The target is a DUF4373 domain-containing protein from Coriobacteriia.

Target sequence: MAKITQADIEDAAKNPLKYFSHDSHAAEDTKCRRLLRRCGMEGYGRWWRLCELLAAEDGHRVSVADAEDEELLAESLSFDGTDELGAFLITLTDCGLISMPGDGFISAQLVTEASLYFGKKRASGGKGGSNRGSKGA

Starting nanobody, numbered sequentially along the chain: EVQLVESGGGVVQPGGSLRLSCAASGFTFRVSPMAWYRQAAGIERELIASINFFSYPIYVDSVKGRFTISRDNSENTMYLQMNSLRAEDTGLYYCARRSSRSSEYDYWGQGTLVTVSS

In silico complex, binder last:
């Protein structure tokens, strides 16, 4: 039986996800309840759209490092301007839903955990598992 | 009305330090990307540092490691800490606000003068 290292799992986990689990009770989580109180269902919808963007991104991080990156993300989340994006991302951070480790990129633990789950499957599957999401389109 | 007021400029010897402040009013500072520009005599204004709404800084190469941009959102104030100053840093220093609708800077202060001379 071939040994799978943690490094193998982490490398495979960087690959884009075509899908990931959405807990049917997600809105009851304390962090999501905080978001719903502050931003309503519209903010909750944008949160899940951001999770989709993160999951589909190689490395599962999106940039807000410069003006163009901010503008592109604002468009992807259907904001009219970067001021609305900024207020939303600050709110997500305050709710504990995203992190910004100081290099101009954002990530979410929810997507990180999903990526590690699929990274283990991809590393274990070797020859076929990493492309299942792509083929399911 | 949007207002940006710079302060902290002065005369300093090479190798010295200065801290510039930009007091902002008339807009939601917390979500506004901000920048410092400088203008030496006879030269166009140049961007030297910017900071986004998450306080992530970007610097031009000539000031990296010597200058630190920061912001205090509770005081609506942006700062520029300038260390290891050189004669070439002499100029008028402006703060600027970036538009929420484009990559352009749409409001500017009147500037504060920094002179580095022996």

All structures and binding outcomes here are computed predictions, and none has been measured experimentally.

## Round 1: position 103

Changing S to T at position 103, in the binder's CDR3, pushes predicted binding upward. Both residues hydrogen-bond to target E71 through their backbone, but threonine also rests against target A67 and E71. Its extra methyl group probably fills space along this helix without disturbing the bond. The variant becomes the current lead.

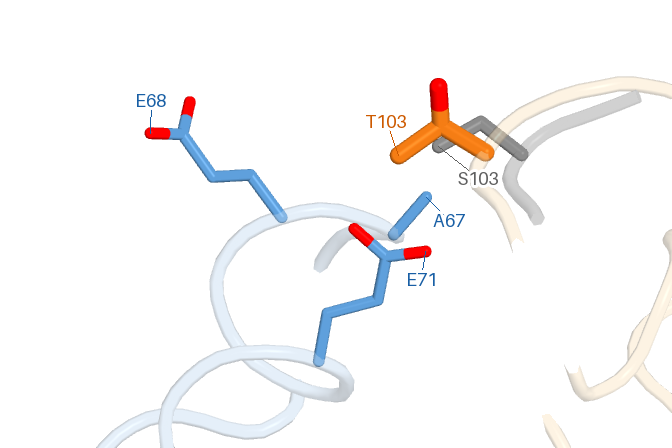
S to T at position 103, with the old side chain gray, the new one orange and target A67, E68 and E71 blue. Here and below, any dashes link polar atoms that lie close in one sampled model; a bond that most other predictions lack is treated as absent in the text.

## Round 2: position 100

S to F at position 100 in CDR3 is expected to lower affinity sharply. The serine lies against target D83 while its backbone hydrogen-bonds to target T82. With phenylalanine, no reliable binding mode emerges, suggesting that such a close backbone approach leaves little room for a ring.

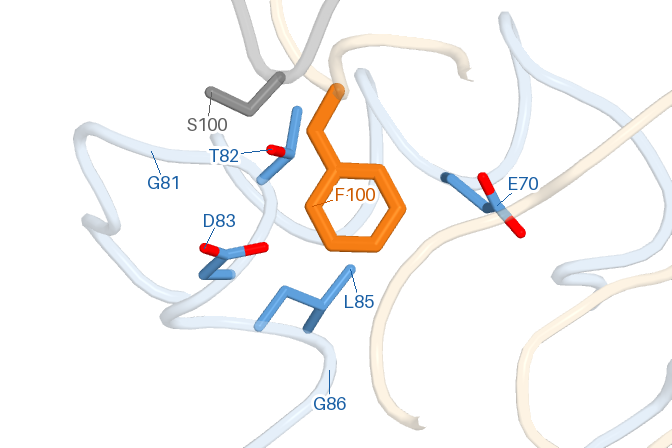
S to F at position 100, near target G81, T82 and D83.

## Round 3: position 31

The predicted effect of V to K at position 31 in CDR1, judged against the current lead, is a large reduction in binding. Valine sits on a target helix at D83, G86 and A87, whereas the lysine variant cannot be placed with confidence. A long, charged side chain may fit this patch poorly, despite the nearby aspartate.

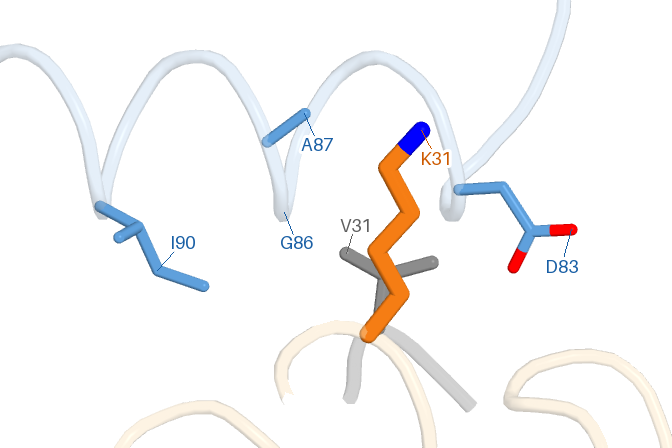
V to K at position 31, beside target D83, G86, A87 and I90.

## Round 4: position 102

The variant with S to P at position 102 in CDR3 looks like a much worse binder than the current lead in the prediction. Serine only grazes target E71, yet proline leaves no dependable complex. That slight contact does not explain the loss, though proline may distort the loop by restricting its backbone and removing an amide hydrogen.

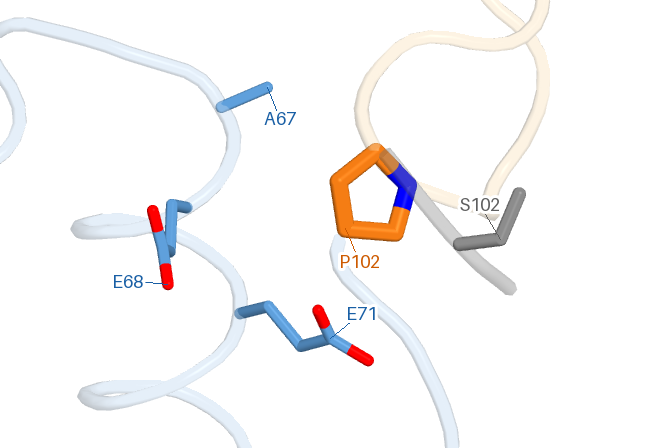
S to P at position 102, with target A67, E68 and E71.

## Round 5: position 101

R to F at position 101 in CDR3 is predicted to be strongly affinity-reducing. Arginine leans on target D80 and hydrogen-bonds to its backbone. Phenylalanine cannot form that side-chain bond, but the variant's placement is too uncertain to show whether this is the cause. The current lead keeps its arginine.

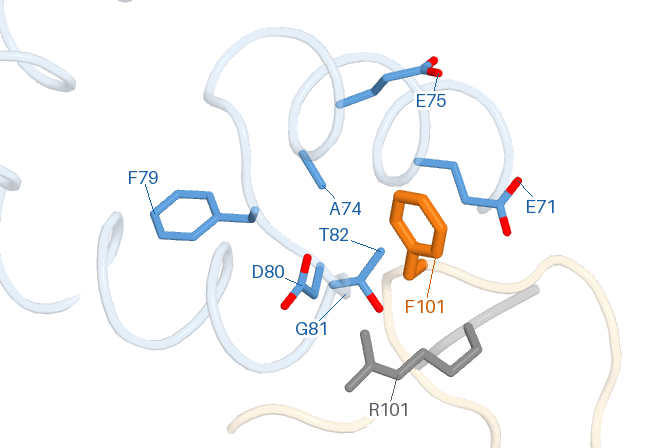
R to F at position 101, overlaid on the earlier design's pose near target F79, D80 and G81.

## Round 6: position 54

Taken alone, A in place of F at position 54 in CDR2 is predicted to give tighter binding than the current lead. Phenylalanine touches target L89, I90 and M100, and alanine retains only the methionine contact. Meanwhile, binder F53 reaches target V64 and binder R101 reaches target G81, although binder I58 leaves target D66. Removing one ring may let the adjacent one settle better. The edit is carried forward.

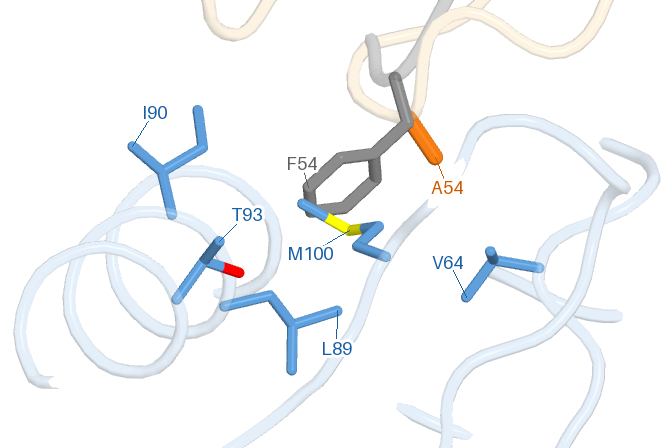
F to A at position 54, among target V64, L89, I90 and M100.

## Round 7: position 33

P to G at position 33 in CDR1 moves predicted binding upward. Proline only brushes target E70, and glycine makes no consistent contact. The gains appear elsewhere: binder N52 presses against target E70, binder I58 returns to target D66, and binder S100 adds a hydrogen bond to the backbone of target T82. A smaller, more flexible residue plausibly lets the surrounding loops seat more closely. This edit joins the current lead.

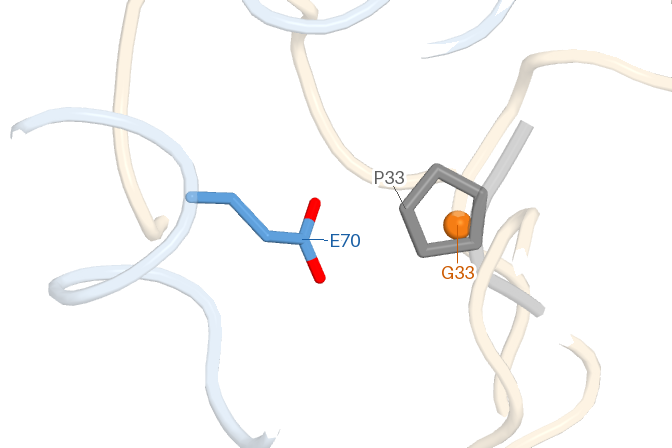
P to G at position 33, with target E70.

## Round 8: position 52

N to A at position 52 in CDR2 is expected to lower affinity substantially. Asparagine hydrogen-bonds to target E70 and the backbone of target V64, while alanine merely skims these residues and target A65. Binder F53 also loses target V64 and L85, and binder A54 loses target M100. The asparagine's bonds therefore seem to position its neighbours too.

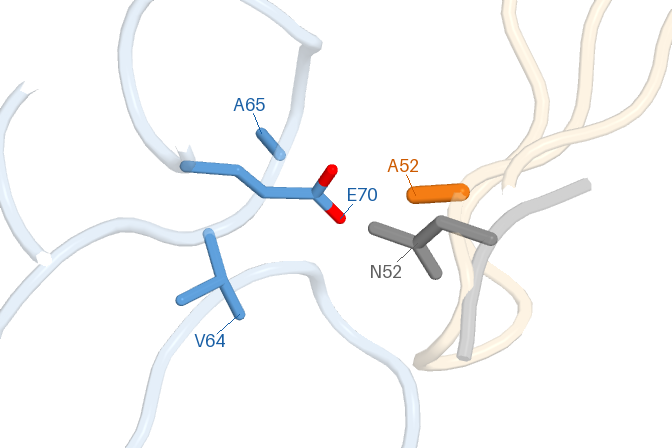
N to A at position 52, facing target V64, A65 and E70.

## Round 9: position 53

Against the current lead, the computed effect of F to L at position 53 in CDR2 is a reduction in binding. The ring spans target V64, E70, L85, G86, L89 and M100, of which leucine keeps only E70 and G86. Binder S100 also loses hydrogen bonds to the backbone of target T82 and D83. Although hydrophobic, leucine apparently lacks the size and shape to fill this pocket.

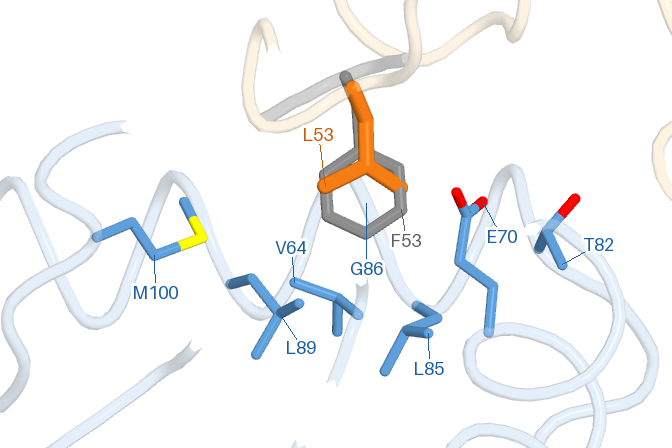
F to L at position 53, among target V64, E70, L85, G86, L89 and M100.

## Round 10: position 101

As modelled, the variant with R to A at position 101 looks like neither a better nor a worse binder than the current lead. Alanine gives up the hydrogen bond and packing with target D80 and has only a glancing contact with target E71. The arginine's interactions thus appear dispensable in this background. The edit is not kept.

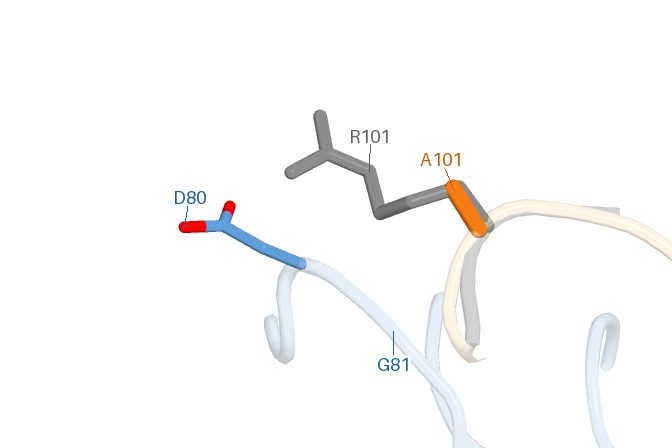
R to A at position 101, beside target D80 and G81.

## Round 11: position 101

R to Y at position 101 is predicted to be roughly affinity-neutral. Tyrosine lies against target D80 and G81 without the arginine's hydrogen bond, and the current lead stands. Since a ring is tolerated here, neither bulk nor the missing bond readily explains the phenylalanine result in round 5. That edit was made on an earlier lead, and the contacts leave the difference unresolved.

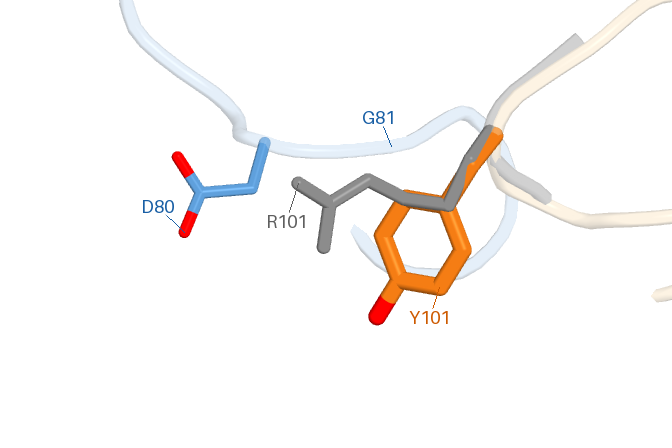
R to Y at position 101, beside target D80 and G81.

## Round 12: position 53

On its own, F to Q at position 53 is predicted to make the binder hold the target far less tightly than the current lead does. The ring's contacts, including target V64, L85, L89 and M100, give way to an uncertain placement. A flexible, polar amide is probably a poor partner for these nonpolar side chains.

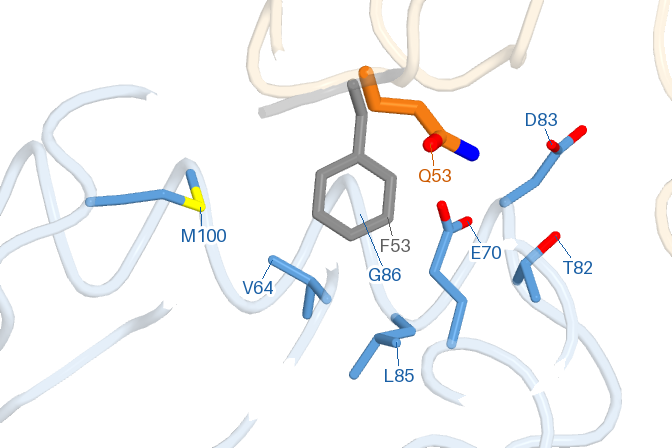
F to Q at position 53, overlaid on the earlier design's pose near target V64, E70, L85 and M100.

## Round 13: position 99

S to Q at position 99 in CDR3 leaves predicted binding essentially where it is. Both residues make only marginal contact with target T82. The longer side chain finds no new partner, which suggests that this position contributes little directly. Serine stays in the current lead.

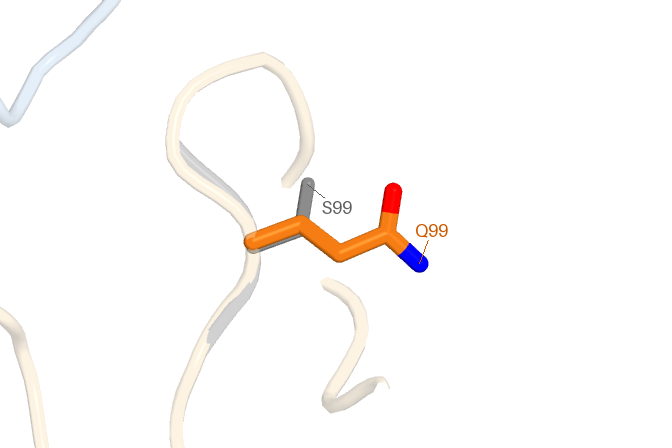
S to Q at position 99, with no target residue close enough to be drawn.

## Round 14: position 53

F to N at position 53 in the binder is expected to cut affinity severely. Asparagine is smaller and more polar than the ring that reaches target V64, L85, L89 and M100, and no convincing complex results. Both amides fare worse than leucine, consistent with a pocket that needs nonpolar surface as well as volume.

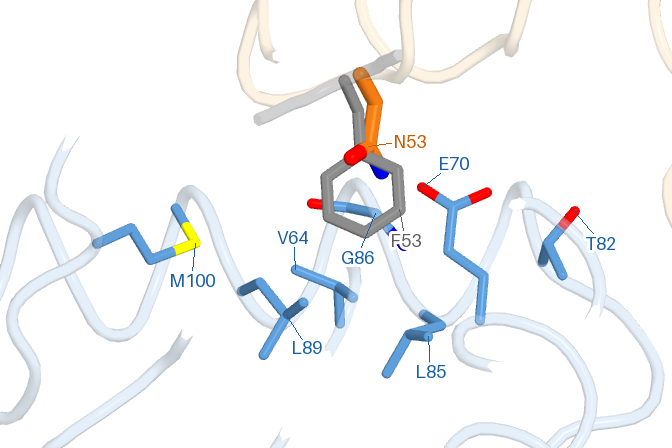
F to N at position 53, among target V64, L85, L89 and M100.

## Round 15: position 52

Relative to the current lead, the modelled effect of N to V at position 52 is a steep drop in binding. Valine is close to asparagine in size, but its side chain cannot hydrogen-bond to target E70 or the backbone of target V64. The variant has no well-defined binding mode, so nonpolar bulk seems unable to replace those bonds.

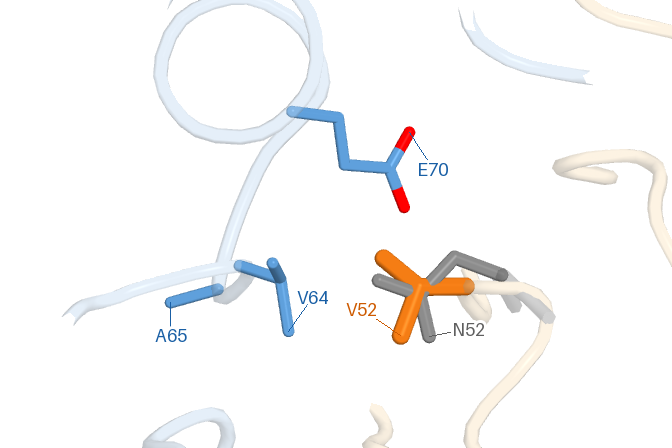
N to V at position 52, facing target V64, A65 and E70.

## Round 16: position 103

The variant with T to H at position 103 looks about equal to the current lead in predicted binding. Histidine preserves the packing against target A67 and bonds to target E71 through its side chain, where threonine uses its backbone. The two arrangements appear comparable, and threonine is retained.

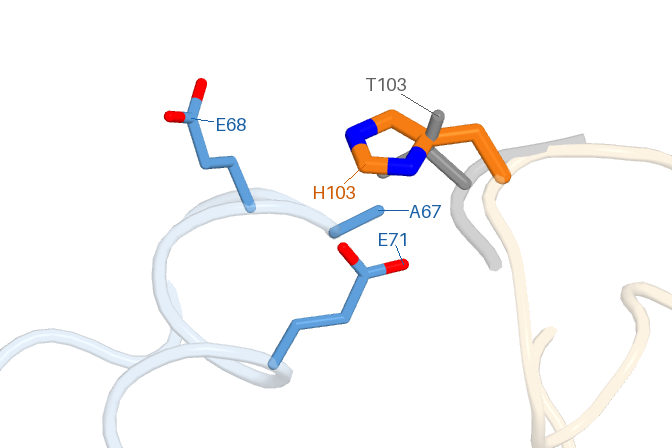
T to H at position 103, alongside target A67, E68 and E71.

## Round 17: position 52

The prediction classes N to Y at position 52 as strongly affinity-reducing. Where asparagine bridges target V64 and E70, tyrosine yields no trustworthy placement. Its hydroxyl can form hydrogen bonds, but sits at the end of a bulky ring. Like alanine and valine, it presumably cannot reproduce the compact amide's bonding geometry.

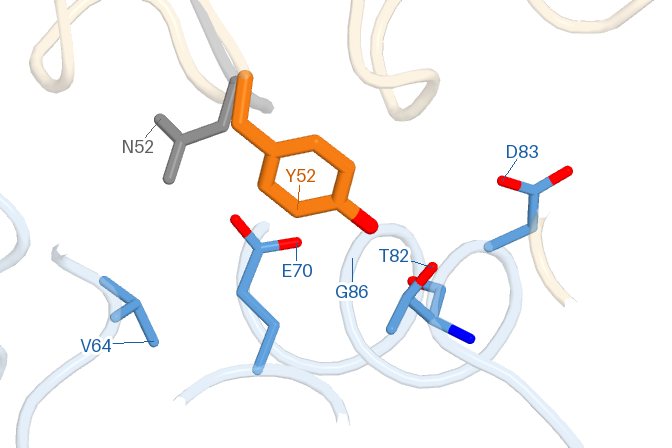
N to Y at position 52, overlaid on the earlier design's pose near target V64, E70, T82 and D83.

## Round 18: position 56

Taken alone, Y to V at position 56 in CDR2 is expected to give about the same affinity as the current lead. Tyrosine contacts target A65, D103 and G104, while valine contacts target A65, G102 and G104. These target loops appear to accept modest nonpolar packing without requiring a ring. The edit is not adopted.

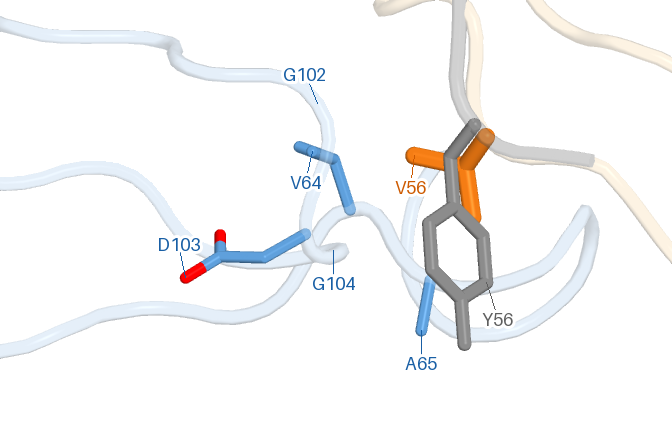
Y to V at position 56, near target A65, G102, D103 and G104.

## Final design and target preferences

The best design combines S to T at position 103, F to A at position 54 and P to G at position 33. It is predicted to bind far better than the starting nanobody, with a confidently modelled interface.

Final sequence: EVQLVESGGGVVQPGGSLRLSCAASGFTFRVSGMAWYRQAAGIERELIASINFASYPIYVDSVKGRFTISRDNSENTMYLQMNSLRAEDTGLYYCARRSSRSTEYDYWGQGTLVTVSS

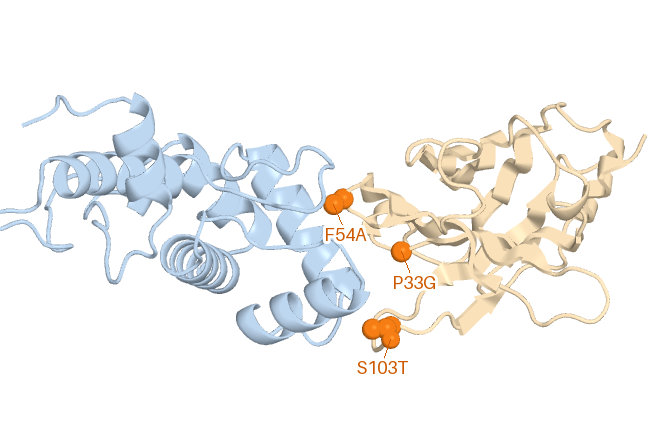
The final complex, with the target pale blue, the binder pale orange and side chains that differ from the start as orange spheres.

The predictions favor an interface built around binder N52 and F53: a compact amide that bonds to target E70 and the V64 backbone, next to an aromatic ring that fills the pocket at target V64, L85, L89 and M100. Small residues at binder positions 33 and 54 appear to help this pair settle. Binder R98 and R30 form salt bridges with target E70 and D94, respectively, though no edit tests their importance.

Around this core, the predictions favor compact residues at binder V31 and S100, both close to target D83, and threonine or histidine at position 103 to engage target A67 and E71. Binder positions 56 and 99 tolerate the replacements tried, and position 101 accepts alanine or tyrosine, although phenylalanine fares badly on an earlier lead. The edits to avoid in the binder are replacing N52, making F53 smaller or polar, and introducing lysine at 31, a bulky ring at 100 or proline at 102.